# Reading a Small-Residue Strand Beside Two Cations: An Antibody Fv on Alanyl-tRNA Synthetase

The target is alanyl-tRNA synthetase from *Granulicella aggregans*, the enzyme that loads alanine onto its tRNA; the chain used here may be a single domain of it. The site poses a chemical problem. Its strands offer mostly glycine and alanine, which give a binder little to grip, next to a leucine and an arginine. The loops alongside add proline, serine, threonine and a lysine. A binder has to fill shallow greasy ground, satisfy exposed backbone and live with positive charge.

Every structure and every binding effect described here is computed, not measured, and may be mistaken.

Target sequence: MTDTRLTFTSQVTDIRLESRSGLAARWQIALEHTLFTSASSTGTLLAIAPSGARLEVPVLGVVEEDGTVWHIVDKPLTDGTEVTGTLAEFLA

Starting antibody, heavy and light variable domains: VH: QVQLQQSGPGLVKPSQTLSLTCTVAGGSISLEDDQWSWIRQPAGKGLEWIGRIQEEGSTDYNPSLKSRVTISVDTSKNQFSLRLSSVTAEDTAVYYCARQNQRLSEDPLQDDVWGKGTTVTVSS VL: AIRMTQSPSSLSASVGDRVTITCQASQDTGWFDNWYQQKPGKAPKLLIYVADDLQTGVPSRFSGSGFGTDFTFTISSLQPEDIATYYCQQFFSPPFTFGQGTKLEIK

Binder residues carry the prefix H: or L: and are numbered sequentially along each chain; residues without a prefix belong to the target. The starting antibody is the first current lead. In it, H:Arg52 hydrogen-bonds to the backbone of Ser51, L:Asp52 forms a salt bridge with Lys75, and L:Phe91 and L:Phe96 also meet Ser51.

## The alanine strand and the threonine edge

The first design combines H:Q102T with L:F32W. H:Gln102, in CDR-H3, lies against Ala53 and pairs backbone to backbone with Arg54. L:Phe32, in CDR-L1, covers Ala49, Ala53 and Leu55. The pair is predicted to bind worse, so the current lead stays. H:Thr102 keeps the backbone pairing but loses Ala53, while L:Trp32 adds Arg54 to its contacts. Nearby, L:Asp28 loses its hydrogen bond to Thr78. The shorter threonine may simply reach less of the strand, but the two mutations are not separated.

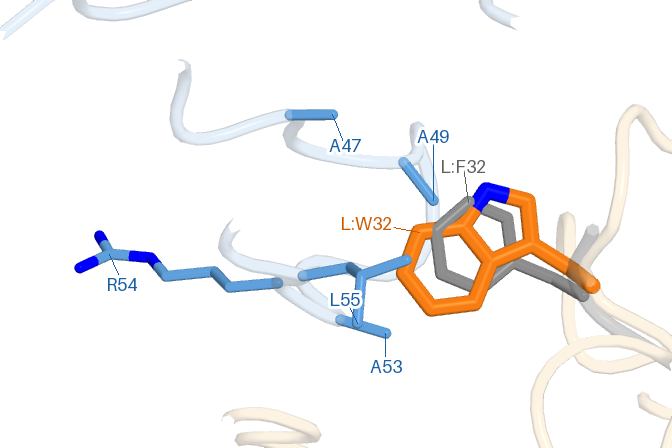
L:F32W beside target residues Ala47, Ala49, Ala53, Arg54 and Leu55, with the old side chain in gray, the new one in orange and the target in blue. These views use one predicted model apiece and draw its polar contacts as dashes; the description keeps to bonds found in a majority of the models.

The next design is L:D28P alone. L:Asp28, also in CDR-L1, touches Thr78 and hydrogen-bonds to it. The prediction shows no real change, and the current lead is kept. L:Pro28 has no lasting contact with the target, since its side chain cannot hydrogen-bond. The lost bond probably contributes little at this edge.

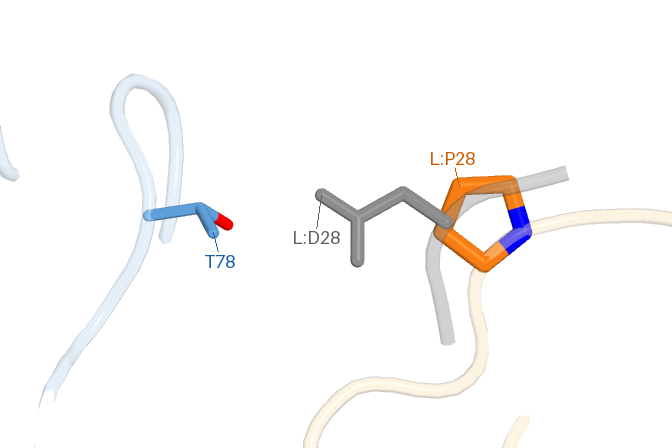
L:D28P next to target residue Thr78.

## CDR-H3 along Arg54, Leu55 and Glu56

H:L104Q changes a CDR-H3 leucine that only grazes Arg54, Leu55 and Glu56. The design ranks better and becomes the current lead. H:Gln104 now rests against Leu55, and its side chain hydrogen-bonds to the backbone of Glu56. L:Tyr49 also gains a hydrogen bond to the backbone of Arg54. A polar side chain likely suits this stretch because it can pair with exposed backbone, which leucine cannot do.

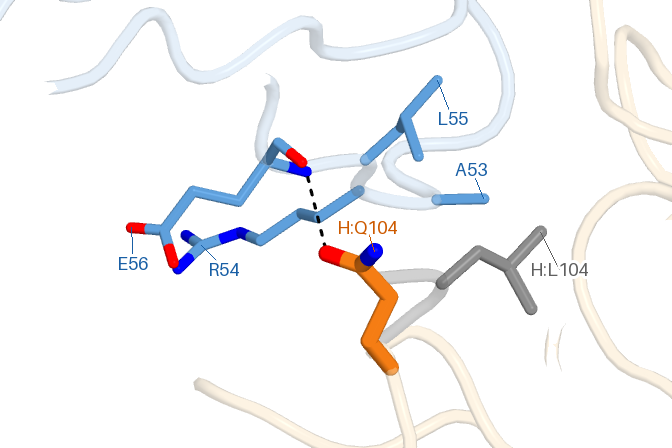
H:L104Q near target residues Ala53, Arg54, Leu55 and Glu56.

H:Q102L and L:F32W are then made together. In the current lead, H:Gln102 is held by its backbone pairing with Arg54, and L:Phe32 covers Ala49, Ala53, Arg54 and Leu55. This design comes out behind in the prediction and is dropped. H:Leu102 does settle on Gly52 and Ala53, and H:Asp33 forms a salt bridge with Arg54. But L:Trp32 loses Leu55, and the hydrogen bonds from H:Gln104 to Glu56 and from L:Tyr49 to Arg54 disappear. The bulkier tryptophan may disturb its surroundings, though the pair does not show which mutation is at fault.

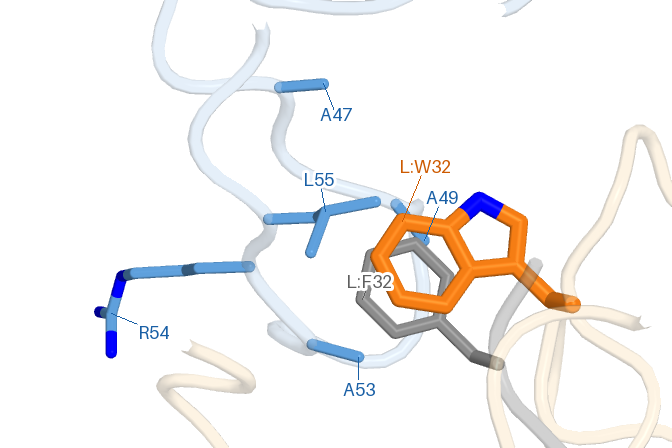
L:F32W beside target residues Ala47, Ala49, Ala53, Arg54 and Leu55, in the design that also carries H:Q102L.

## The Pro50–Ser51 loop and its neighbours

L:W31I/L:F92Y touches two light-chain loops. L:Trp31, in CDR-L1, covers Leu55, Lys75 and Pro76 and hydrogen-bonds to the backbone of Pro76. L:Phe92, in CDR-L3, sits on Ala49 and Pro50 while its backbone bonds to Ser51. The design is predicted to bind about as well as the current lead, which remains in place. L:Ile31 still covers the same three residues but cannot make the side-chain hydrogen bond; L:Tyr92 keeps every contact of the phenylalanine. With so much surface contact preserved, a level result is plausible.

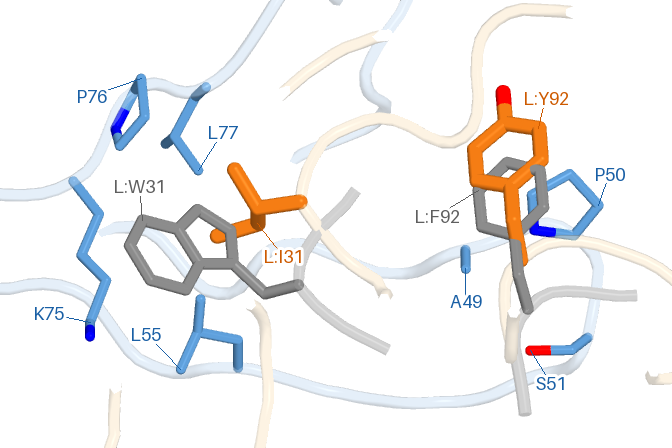
L:W31I and L:F92Y among target residues Ala49, Pro50, Ser51, Leu55, Lys75, Pro76 and Leu77.

L:D28G/L:F32T/L:S93L follows. L:Asp28 now only brushes Thr78, L:Phe32 covers Ala49, Ala53, Arg54 and Leu55, and L:Ser93 of CDR-L3 touches Pro50. Binding is predicted to hold level, so nothing is carried forward. L:Gly28 makes no lasting contact, and L:Thr32 and L:Leu93 make only marginal ones. L:Trp31 leaves Lys75 and Pro76 for Ala47 and Ala49, and H:Asp33 pairs with Arg54. The tryptophan's shift may make up for the small threonine.

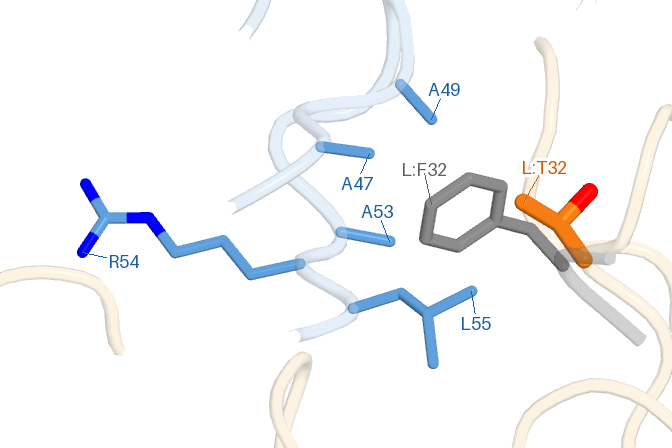
L:F32T beside target residues Ala47, Ala49, Ala53, Arg54 and Leu55.

H:Q102L/L:F92Y revisits both CDR-H3 and CDR-L3. H:Gln102 offers its backbone pairing with Arg54; L:Phe92 has Ala49, Pro50 and the backbone bonds to Ser51. The result is a predicted gain, and this design becomes the current lead. H:Leu102 keeps the pairing and adds Gly52 and Ala53, while L:Tyr92 repeats the old contacts. L:Phe67 reaches Trp27, L:Pro94 meets Ser51, and L:Tyr49 loses its bond to Arg54. A greasy leucine plausibly suits glycine and alanine better than glutamine does, but the mutations were not tested singly.

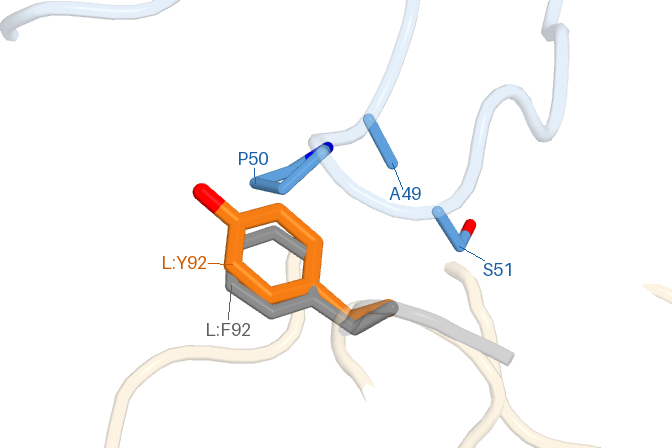
L:F92Y at target residues Ala49, Pro50 and Ser51.

L:Y92R replaces the new tyrosine, which touches Ala49 and Pro50 and bonds through its backbone to Ser51. The design ranks level with the current lead, which stands. L:Arg92 keeps Pro50 and the backbone bonds but gives up Ala49. Those bonds do not depend on the side chain, which may be why the swap matters little.

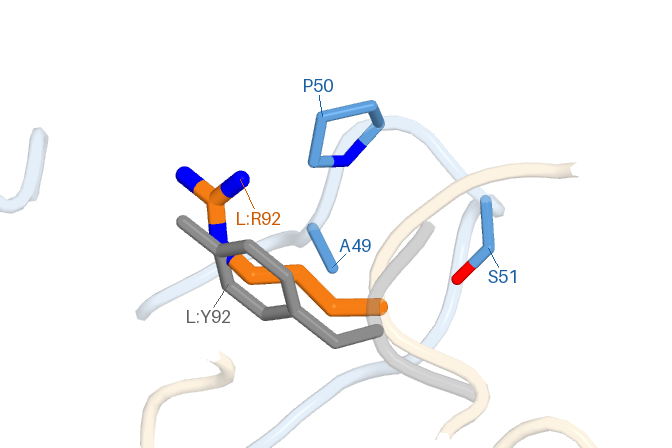
L:Y92R at target residues Ala49, Pro50 and Ser51.

H:Q54N/H:R103Q/L:Y92V spans three loops. H:Gln54, in CDR-H2, has no lasting contact; H:Arg103, in CDR-H3, lies along Arg54; L:Tyr92 is as before. Predicted binding is essentially unchanged, and the current lead stays. H:Asn54 is still idle and H:Gln103 still lies along Arg54. L:Val92 loses Ala49 and Pro50 but keeps the backbone bonds to Ser51, which probably do most of the work there.

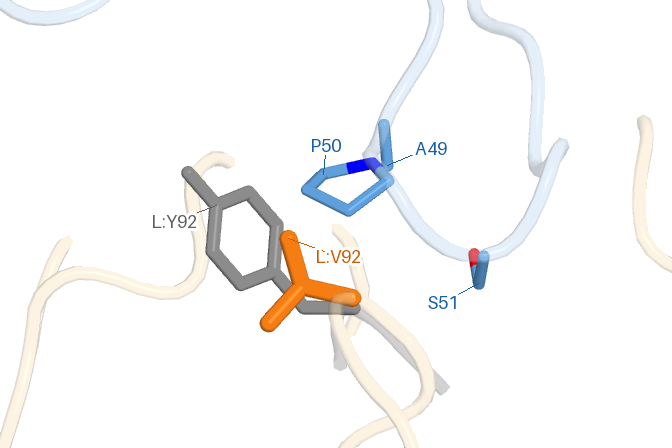
L:Y92V at target residues Ala49, Pro50 and Ser51.

## The Lys75–Pro76 loop and the cover over Leu55

L:D53L alters a CDR-L2 aspartate that hovers near Lys75. The prediction barely moves, and the mutation is not adopted. L:Leu53 has no lasting contact of its own. Losing a negative charge beside a lysine could be costly, but neighbouring L:Asp52 probably already meets that need.

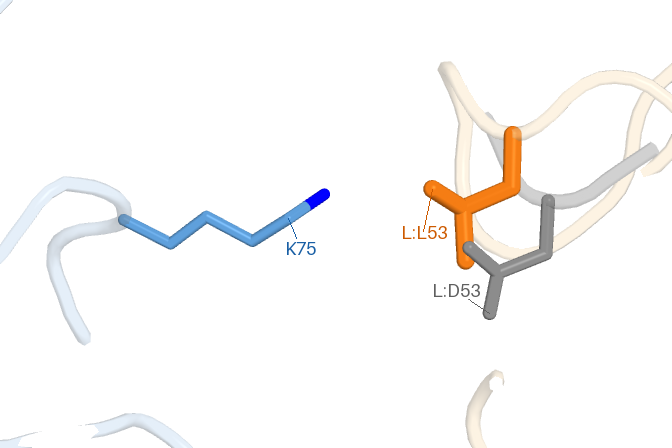
L:D53L near target residue Lys75.

L:F32W/L:D53L adds a change in CDR-L1. L:Phe32 covers Ala49, Ala53, Arg54 and Leu55, and L:Asp53 only skirts Lys75. Together they are predicted to diminish binding, and the current lead is retained. L:Trp32 gains Ala47 but loses Arg54; L:Val50 reaches Leu55, H:Asp33 pairs with Arg54, and L:Phe67 leaves Trp27. Since L:D53L alone is neutral, the larger ring is the likelier source of the loss, perhaps because it crowds L:Trp31.

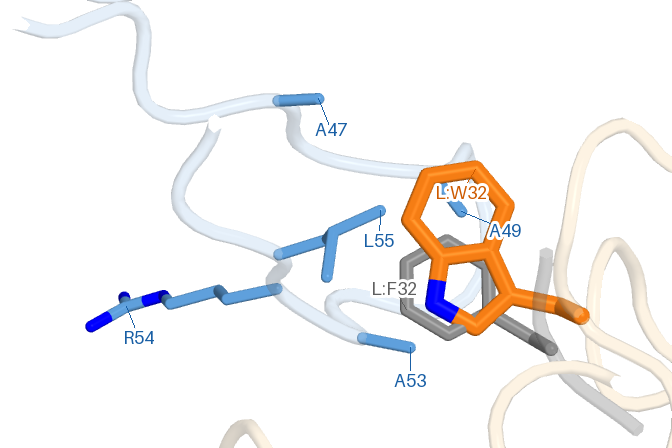
L:F32W beside target residues Ala47, Ala49, Ala53, Arg54 and Leu55, in the design that also carries L:D53L.

H:L102I returns to CDR-H3, where H:Leu102 covers Gly52 and Ala53 and pairs with the backbone of Arg54. The design neither gains nor loses in the prediction, so the leucine stays. H:Ile102 keeps Gly52 and Ala53 and adds Ser51, but the backbone pairing is gone. The extra contact may offset the missing bond.

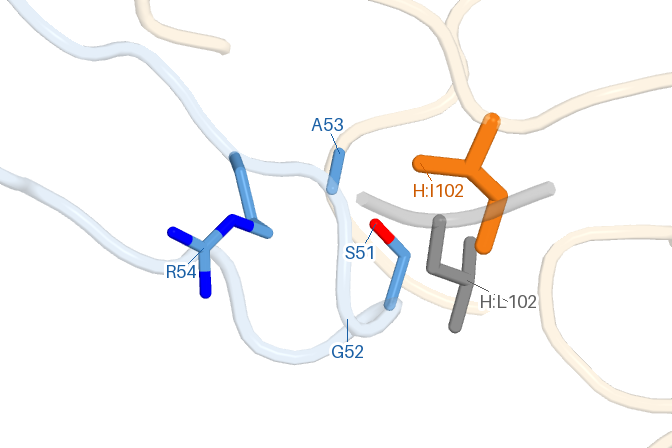
H:L102I over target residues Ser51, Gly52, Ala53 and Arg54.

L:W31I/L:F32W/L:D53L changes both neighbouring CDR-L1 aromatics. L:Trp31 holds Leu55, Lys75 and Pro76, including a hydrogen bond to the Pro76 backbone; L:Phe32 covers Ala49, Ala53, Arg54 and Leu55; L:Asp53 is only near Lys75. This design comes out ahead in the prediction and becomes the current lead. L:Ile31 keeps just Pro76, while L:Trp32 spans Ala47, Ala49, Ala53, Arg54 and Leu55. L:Leu53 brushes Leu55 and Lys75. Only L:W31I separates this design from the losing L:F32W/L:D53L, so the smaller isoleucine appears to make room for the tryptophan.

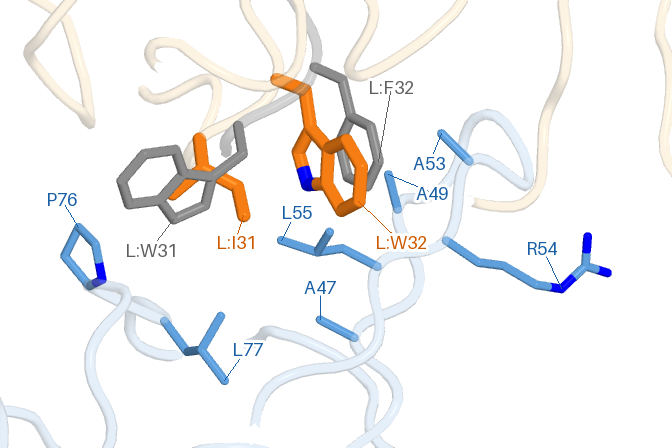
L:W31I and L:F32W among target residues Ala47, Ala49, Ala53, Arg54, Leu55, Pro76 and Leu77.

## The charged and polar rim

H:D34F/H:R103T/L:G30S works around the edge. H:Asp34, in CDR-H1, has no lasting contact, H:Arg103 sits close to the like-charged Arg54, and L:Gly30, in CDR-L1, skims Thr78. The design matches the current lead in predicted binding and does not replace it. H:Phe34 stays idle, H:Thr103 rests on Arg54, and L:Ser30 hydrogen-bonds to Thr78 and Thr81. Removing the charge clash and adding polar bonds might be expected to help; the contacts do not explain why they don't.

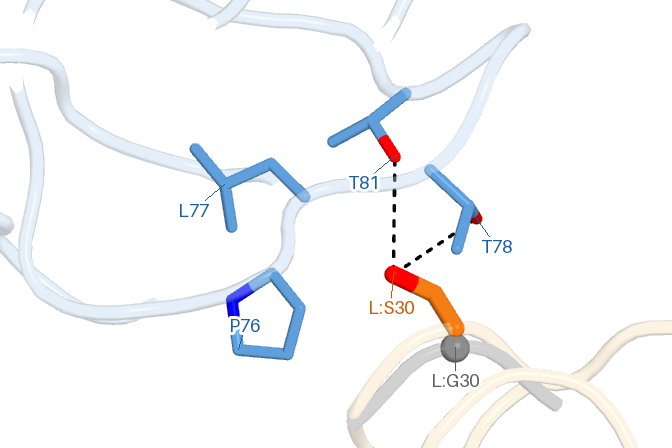
L:G30S near target residues Pro76, Leu77, Thr78 and Thr81.

H:E106K reverses a charge in CDR-H3, at a glutamate with no lasting contact. Predicted binding is again flat, and the current lead holds. H:Lys106 forms a salt bridge with Asp74. Charged groups must shed water to pair, which may cancel the benefit.

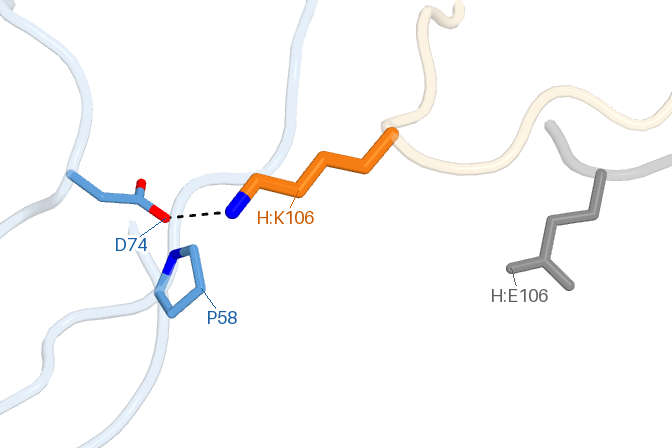
H:E106K near target residues Pro58 and Asp74.

The best design overall is therefore the one that introduced L:W31I/L:F32W/L:D53L, on top of H:L104Q and H:Q102L/L:F92Y. It is predicted to bind far better than the starting antibody.

Final antibody, heavy and light variable domains: VH: QVQLQQSGPGLVKPSQTLSLTCTVAGGSISLEDDQWSWIRQPAGKGLEWIGRIQEEGSTDYNPSLKSRVTISVDTSKNQFSLRLSSVTAEDTAVYYCARQNLRQSEDPLQDDVWGKGTTVTVSS VL: AIRMTQSPSSLSASVGDRVTITCQASQDTGIWDNWYQQKPGKAPKLLIYVADLLQTGVPSRFSGSGFGTDFTFTISSLQPEDIATYYCQQFYSPPFTFGQGTKLEIK

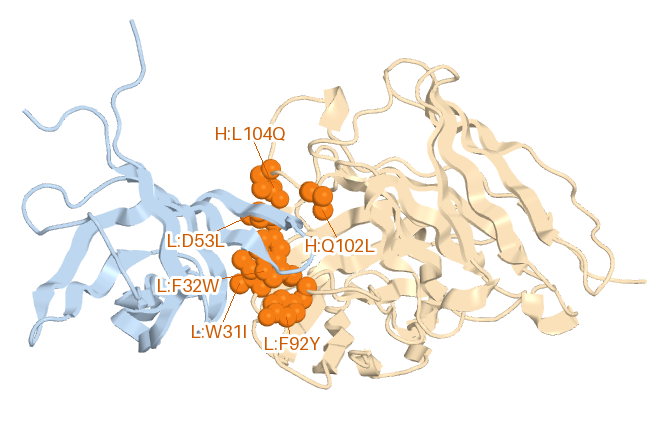
The whole final complex, with the target in pale blue, the binder in pale orange and the side chains that differ from the start as orange spheres.

## What this target wants from a binder

The predictions favor a broad aromatic at L:32 across the alanines, Arg54 and Leu55, provided L:31 is small. Tryptophan at L:32 falls behind in all three designs that keep L:Trp31 and comes out ahead beside L:Ile31. At H:102 they lean toward a greasy, branched side chain over Gly52 and Ala53: leucine and isoleucine rank alike, though leucine's own benefit was never isolated. At H:104 they favor glutamine, which can bond to the backbone of Glu56; this is the clearest single-mutation gain.

L:92 tolerates tyrosine, arginine and probably valine, as long as its backbone still reaches Ser51. H:Arg52, L:Asp52, L:Phe91 and L:Phe96 keep their contacts with Ser51 or Lys75 from start to finish, but none was varied, so their importance is presumed, not tested.

What the predictions advise against is two neighbouring tryptophans in CDR-L1. They also give little reason to spend mutations on the rim: new polar or charged contacts with Thr78, Thr81 or Asp74 bring no predicted gain, and neither does removing the positive charge at H:103.